# Substitutions in a nanobody against an Actinomycetes carrier domain-containing protein

Target sequence: MDHTDGVVLAAIRAHATAILPDLAPADIVPERTLAELGLNSVDRSEVVTNVMDDLDVLVPITEFRQAMPVAELVVLFERYR

Starting nanobody, numbered sequentially: EVQLVESGGGVVQPGGSLRLSCAASGFTFRNSFVYWYRQAAGIERELIASILLFDKTIYVDSVKGRFTISRDNSENTMYLQMNSLRAEDTGLYYCARARAFSDDDEDPELYWGQGTLVTVSS

Predicted complex (target, then binder):
Amino acid sequence: MDHTDGVVLAAIRAHATAILPDLAPADIVPERTLAELGLNSVDRSEVVTNVMDDLDVLVPITEFRQAMPVAELVVLFERYR
Amino acid sequence: EVQLVESGGGVVQPGGSLRLSCAASGFTFRNSFVYWYRQAAGIERELIASILLFDKTIYVDSVKGRFTISRDNSENTMYLQMNSLRAEDTGLYYCARARAFSDDDEDPELYWGQGTLVTVSS
């Protein structure tokens, strides 16, 4: 396990729970997608925007597929750091 | 119909400045992820700058501090101000757009302009 995975995952959790306050950070596990957690397309766009801003990384929006588990999001953001 | 039209390219000396424009029709920049890419001869297009949701701007390291992306939503136009130009900045510059919203959870699609040529030479 790469220690930097914790930073990206924490950012995803922080921003997703900010949009859906009933969502607990612990519910945001690597094998689920943001859509399965209840985030609509606008919500998901907001999460990825805020994570890019937090990490100062630029990821083209076309890299983000709708059925992308959180684990894959973490790997994707790490590729562009 | 979505259209993006770049302009403002030209020939400039190293250290000079250029301002590129991207006029859009068929969509509004306010609700879109918008990008500048460039392509030097013989290589793939390179993403260099973006305006994300909430007017957040992000740049790749090679242009930080020299290039500024902005937009004028009332004119539906995006700009790239390029300062301190170097020979390595030579290339075809494209603006591009991806929808910030997805109607049916389909994957985002990128739309391109035709490009405007920037040549930096002494």
């Amino acid at each position: 396990m790469d220690h930097t995975d914790g930073v990206v995952l924490a950012a995803i959790r922080a921003h997703a729970t900010a949009i859906l306050p009933d969502l607990a950070p612990a519910d945001i596990v690597p094998e689920r997608t943001l859509a399965e957690l209840g985030l609509n397309s606008v919500d998901r766009s907001e999460v990825v925007t805020n994570v890019m801003d937090d990490l100062d990384v630029l990821v083209p929006i076309t890299e983000f597929r709708q059925a992308m588990p959180v684990a894959e999001l973490v790997v994707l953001f790490e590729r562009y750091r | 119909e979505v259209q993006l039209v770049e302009s403002g390219g030209g020939v400039v000396q190293p250290g000079g400045s250029l301002r590129l424009s991207c006029a859009a029709s068929g969509f509004t920049f306010r609700n879109s992820f918008v990008y500048w890419y460039r392509q030097a001869a013989g290589i793939e297009r390179e993403l260099i700058a973006s305006i994300l949701l909430f007017d957040k701007t992000i740049y790749v390291d090679s242009v930080k501090g020299r290039f500024t992306i902005s937009r004028d939503n009332s004119e539906n136009t995006m700009y790239l101000q390029m300062n301190s130009l170097r020979a390595e900045d030579t290339g075809l510059y494209y603006c591009a757009r991806a929808r910030a919203f997805s109607d049916d959870d389909e994957d985002p699609e990128l739309y391109w302009g035709q490009g405007t040529l920037v040549t930096v030479s002494s």

All structures and binding changes here are computed predictions, not measurements.

## Round 1: Phe33Leu/Phe101Leu

Q: Would you expect Phe33Leu/Phe101Leu to make a stronger or weaker binder?

A: Weaker, by prediction. Both positions, in binding loops CDR1 and CDR3, lose aromatic rings. Neither design is placed reliably on the target, so contacts cannot explain the difference. The starting design remains the reference, the best so far.

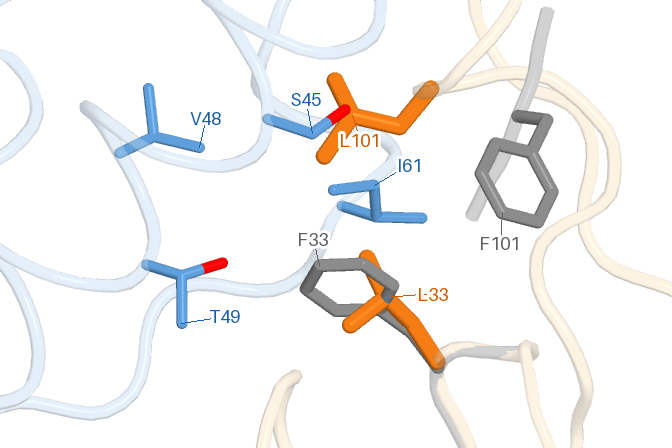
Phe33Leu/Phe101Leu near target Ser45, Val48, Thr49 and Ile61, with old side chains gray, new ones orange and target residues blue. Dashes in these pictures mark polar contacts in a single prediction; a bond that most other predictions lack is treated as absent in the text.

## Round 2: Tyr35Leu/Ile58Ala

Q: How does predicted binding shift, if at all, with Tyr35Leu/Ile58Ala?

A: Upward, and both substitutions enter the reference. The binder now adopts a definite orientation, with Ala58 in CDR2 against target Leu58, while Leu35 in CDR1 makes no consistent contact. Smaller side chains may allow a closer approach, but neither substitution can be credited alone.

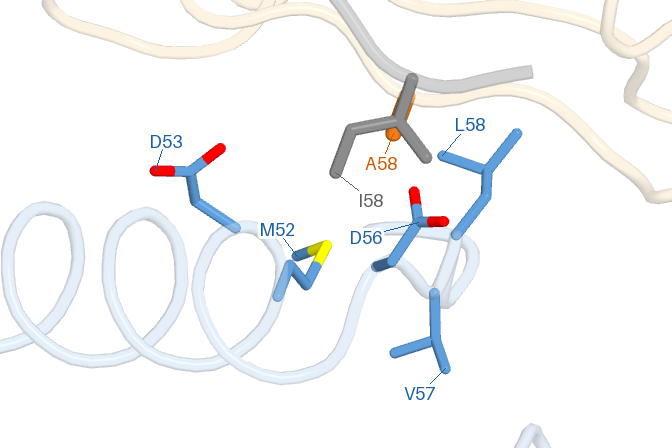
Ile58Ala near target Met52, Val57 and Leu58.

## Round 3: Phe33Met/Asp105Gln

Q: True or false: relative to the reference, Phe33Met/Asp105Gln is predicted to favor binding.

A: False; it is predicted to disfavor binding. In the reference, Phe33 rests on target Ile61, and Asp105 in CDR3 on target Gln66. The variant's placement is uncertain. Flexible methionine may cover isoleucine less well than a ring does, though the lost charge could also matter.

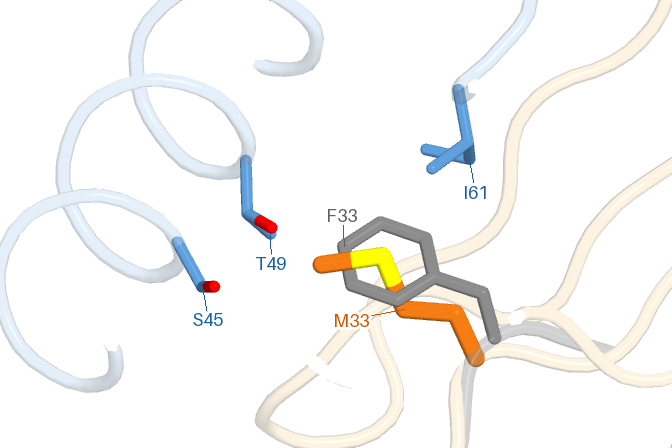
Phe33Met near target Ser45, Thr49 and Ile61.

## Round 4: Ser50Tyr/Asp105Ser

Q: With Ser50Tyr/Asp105Ser, would you predict a stronger or weaker binder?

A: Weaker, as modelled. Ser50 in CDR2 grazes target Leu58 and Asp105 meets target Gln66, whereas the variant has no dependable orientation. Tyrosine may crowd the interface, or serine may fall short of Gln66.

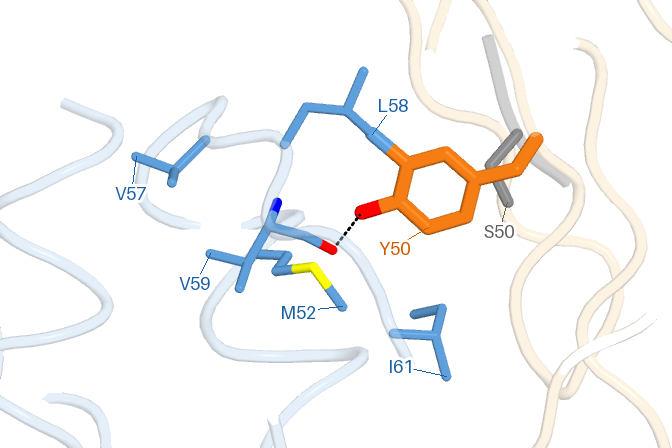
Ser50Tyr near target Met52, Leu58 and Ile61.

## Round 5: Leu53Lys/Asp104Thr

Q: Which way, if any, does Leu53Lys/Asp104Thr shift predicted binding?

A: Sharply downward, with no reliable placement. Leu53 in CDR2 lies against target Ser45 and Thr49, while Asp104 in CDR3 has no regular partner. Pressing a charged lysine against that helix is a plausible cause, though it is not tested alone.

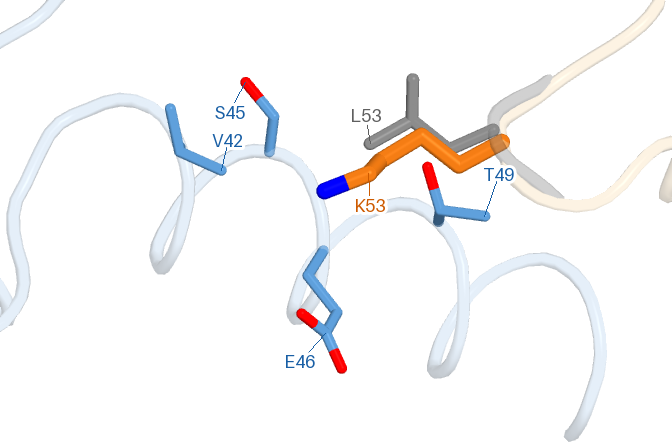
Leu53Lys near target Val42, Ser45, Glu46 and Thr49.

## Round 6: Ala100Arg

Q: True or false: Ala100Arg is expected to favor binding.

A: False; predicted binding is about the same, and the reference stands. Ala100 in CDR3 forms a backbone hydrogen bond to target Ser45, whereas arginine only brushes target Val42. A new backbone hydrogen bond from binder Ser102 to target Arg44 may compensate.

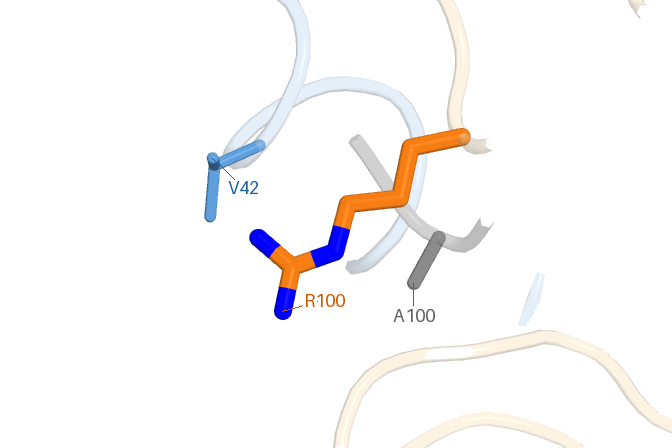
Ala100Arg near target Val42.

## Round 7: Ala98Ser/Ala100Pro

Q: Would you expect a stronger or weaker binder from Ala98Ser/Ala100Pro?

A: Stronger, by prediction, so both are kept. CDR3 position 98 skims target Ile61 before and after. Position 100 trades its backbone hydrogen bond to target Ser45 for one to Gln66, and nestles against Ser45 and Phe64. Binder Leu35 now reaches target Ile61, Leu53 reaches target Glu46, and Ser102 gains a backbone hydrogen bond to target Gln66. The pair may reshape the loop, but their contributions cannot be separated.

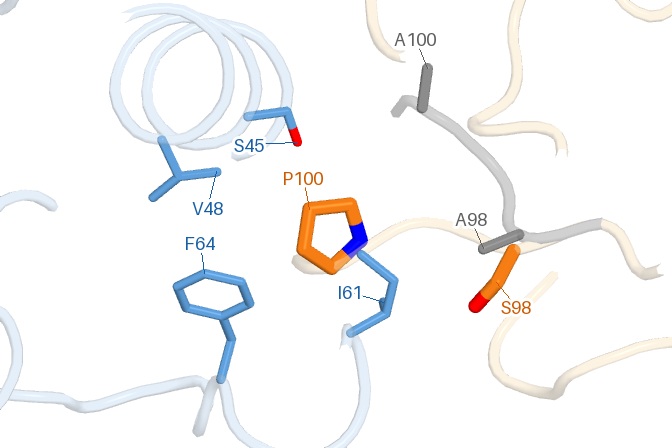
Ala98Ser/Ala100Pro near target Ser45, Val48, Ile61 and Phe64.

## Round 8: Ser50Arg

Q: Can you tell how predicted binding shifts with Ser50Arg?

A: It drops steeply. Serine's light touch on target Leu58 gives way to an uncertain placement. Together with the tyrosine variant, this suggests little room for bulk, and arginine also brings charge toward a hydrophobic patch.

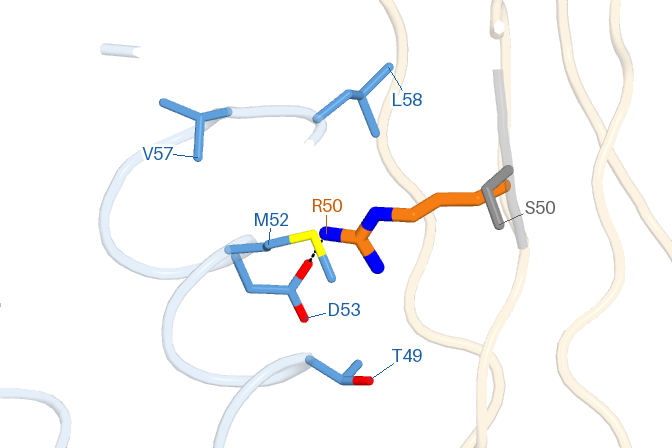
Ser50Arg near target Met52, Asp53 and Leu58.

## Round 9: Leu35Tyr/Pro100Phe

Q: True or false: Leu35Tyr/Pro100Phe improves modelled binding.

A: False; modelled binding worsens. Tyr35 keeps leucine's contact with target Ile61, but Phe100 loses proline's contacts with target Phe64 and Gln66 and scarcely reaches Ser45. Binder Asp103 also loses a hydrogen bond to target Ser41. New contacts from binder Phe33 and Phe101 apparently do not compensate, and either substitution could be responsible.

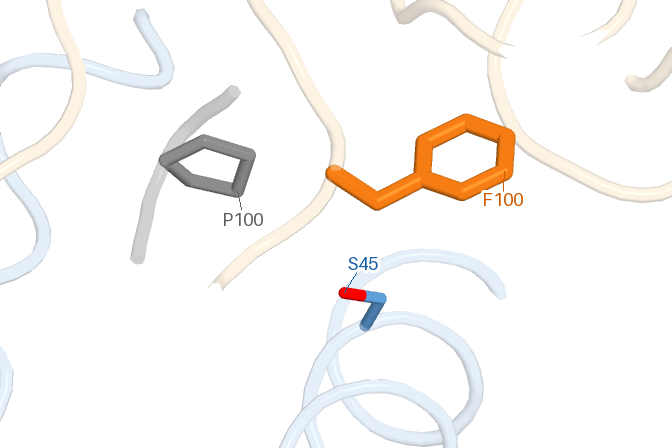
Pro100Phe near target Ser45.

## Round 10: Lys56His

Q: Would you predict that Lys56His strengthens or weakens the binder?

A: It is predicted to weaken it greatly. Lys56 in CDR2 lies along target Thr49 and Asp53, forming a salt bridge with Asp53 and a hydrogen bond to Asn50. The variant cannot be placed reliably. Histidine, shorter and mostly neutral, probably lacks the necessary reach and charge.

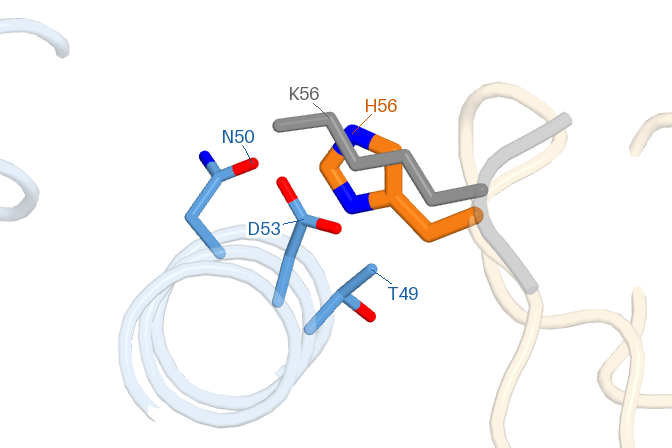
Lys56His near target Thr49, Asn50 and Asp53.

## Round 11: Pro100Gly

Q: How does computed binding shift, if at all, with Pro100Gly?

A: It hardly shifts, so proline stays. Glycine gives up target Phe64 and Gln66, only grazing Ser45 and Ile61, and binder Leu35 leaves Ile61. In exchange, binder Phe33 and Phe101 gain contacts with target Ser45, and Asp107 with target Arg65. Proline's ring therefore seems dispensable.

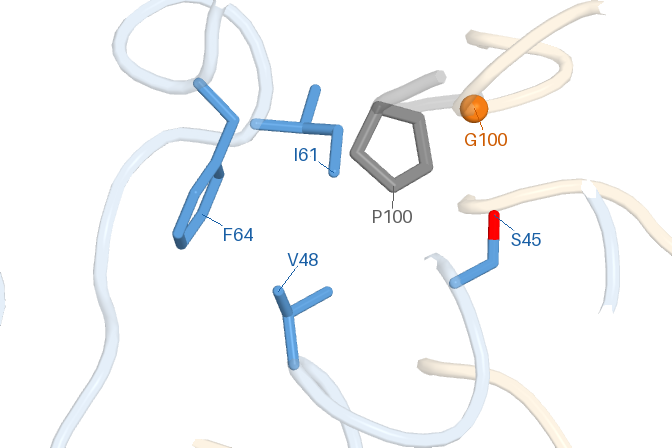
Pro100Gly near target Ser45, Val48, Ile61 and Phe64.

## Round 12: Val34Ser

Q: True or false: Val34Ser is predicted to favor binding.

A: True, by a large margin, and it joins the reference. Neither residue at this CDR1 position consistently touches the target. Binder Leu53 gains a backbone hydrogen bond to target Thr49, while Pro100 leaves target Ser45. The small polar serine may adjust the neighboring loops, but the contacts do not fully explain the gain.

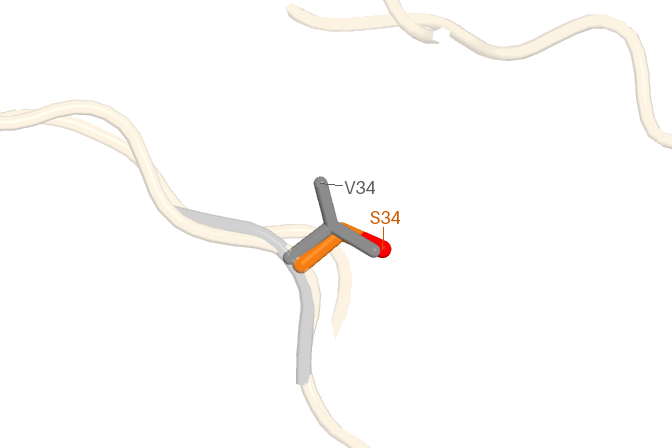
Val34Ser, with no target residue close enough to draw.

## Round 13: Leu52Phe/Ser102Pro

Q: Should Leu52Phe/Ser102Pro give a stronger or weaker predicted binder?

A: Much weaker, with no settled orientation. Leu52 in CDR2 fits against target Thr49 and Met52, and Ser102 forms backbone hydrogen bonds to target Arg44 and Gln66. Phenylalanine may be too bulky, and proline lacks a backbone amide hydrogen to donate. Either could account for the loss.

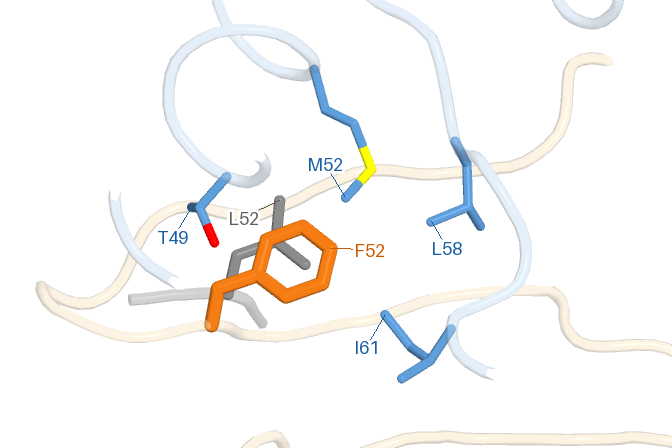
Leu52Phe near target Thr49, Met52, Leu58 and Ile61.

## Round 14: Leu52Asn

Q: Where does Leu52Asn move predicted binding, if anywhere?

A: Far downward, and the placement becomes doubtful. Asparagine is near leucine in size but polar, suggesting that the contact with target Thr49 and Met52 depends on a hydrophobic side chain.

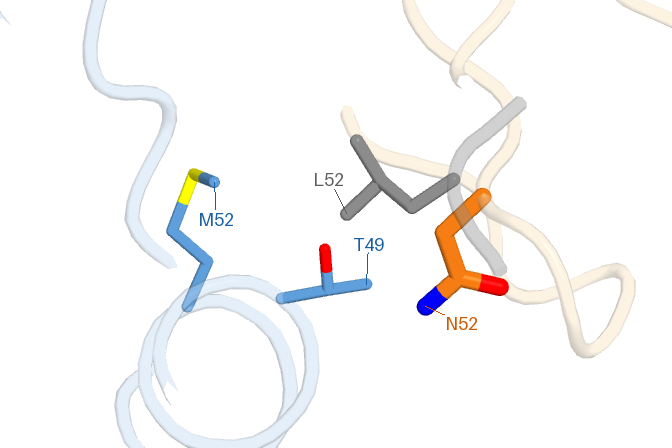
Leu52Asn near target Thr49 and Met52.

## Round 15: Phe54Tyr

Q: True or false: Phe54Tyr is expected to favor binding.

A: False; predicted binding is essentially unaffected, so phenylalanine stays. Phe54 in CDR2 leans on target Glu46 and Thr49. Tyrosine keeps the Glu46 contact and adds a hydrogen bond there, perhaps offsetting the loss of Thr49.

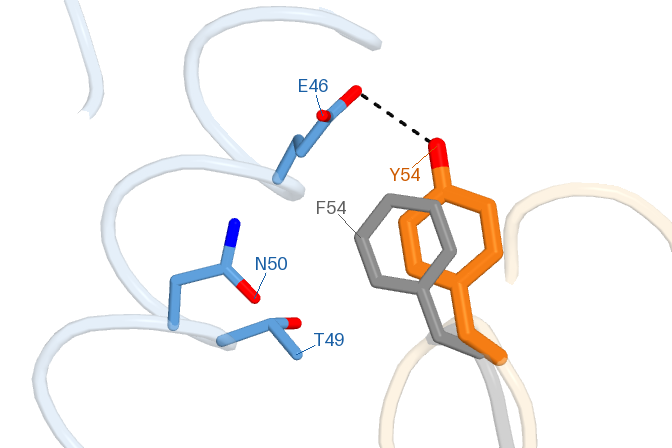
Phe54Tyr near target Glu46, Thr49 and Asn50.

## Round 16: Phe54Ile/Phe101Asp

Q: Would you expect Phe54Ile/Phe101Asp to bind more strongly or more weakly?

A: Far more weakly, as modelled, with no trustworthy placement. Phe54's ring covers target Glu46 and Thr49, while Phe101 sits among target Ser41, Arg44, Ser45, Val48 and Phe64. Small, charged aspartate probably fills that partly hydrophobic site poorly, although isoleucine may contribute to the loss.

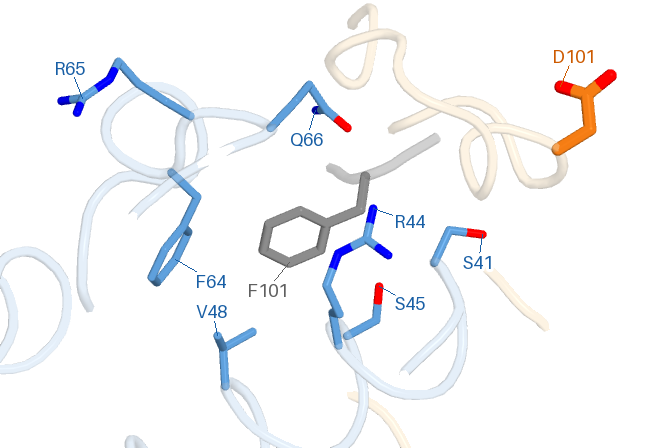
Phe101Asp near target Ser41, Arg44, Ser45, Val48 and Phe64.

## Round 17: Asn31Val/Leu53Thr

Q: How does predicted binding shift with Asn31Val/Leu53Thr?

A: Strongly downward. Asn31 in CDR1 touches target Val42, and Leu53 spans target Ser45, Glu46 and Thr49, but the variant's orientation is unresolved. Shorter, polar threonine may cover that helix poorly, though the paired substitution leaves the cause open.

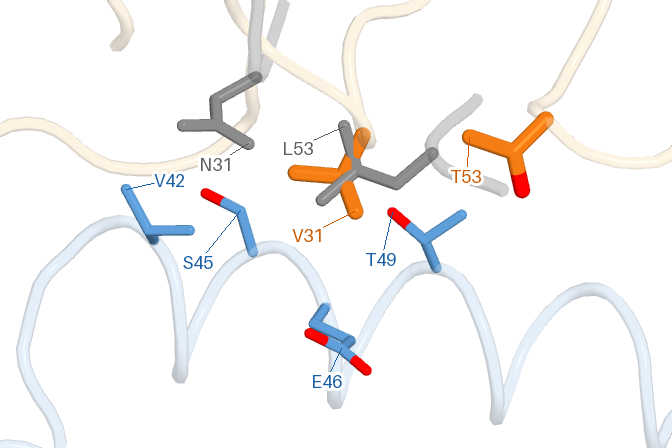
Asn31Val/Leu53Thr near target Val42, Ser45, Glu46 and Thr49.

## Val34Ser/Tyr35Leu/Ile58Ala/Ala98Ser/Ala100Pro

The best design carries these substitutions and is predicted to bind far better than the start.

Final sequence: EVQLVESGGGVVQPGGSLRLSCAASGFTFRNSFSLWYRQAAGIERELIASILLFDKTAYVDSVKGRFTISRDNSENTMYLQMNSLRAEDTGLYYCARSRPFSDDDEDPELYWGQGTLVTVSS

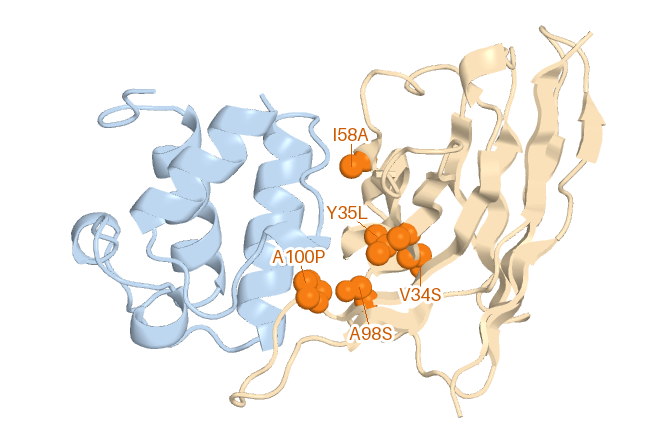
The final complex, with the target pale blue, the binder pale orange and substituted side chains as orange spheres.

## What this target wants

The predictions favor hydrophobic side chains along the target helix from Ser41 to Asp53: leucine at binder position 52, probably Leu53 and Phe101, and phenylalanine or tyrosine at 54. Binder Phe33, Leu35, Ala58 and Pro100, with framework Leu47 and Val60, cover the neighboring patch around target Leu58 and Ile61.

Complementary charges border these contacts. Binder Lys56 pairs with target Asp53, Lys64 with target Asp56, and Asp103 with target Arg44, though only the first pairing is tested. Binder Ser102 adds backbone hydrogen bonds.

The predictions also favor serine at binder positions 34 and 50, and tolerate some variety at 100. They argue against bulk at 50, polarity at 52, losing the lysine at 56 and, less certainly, polar or charged residues at 53 and 101.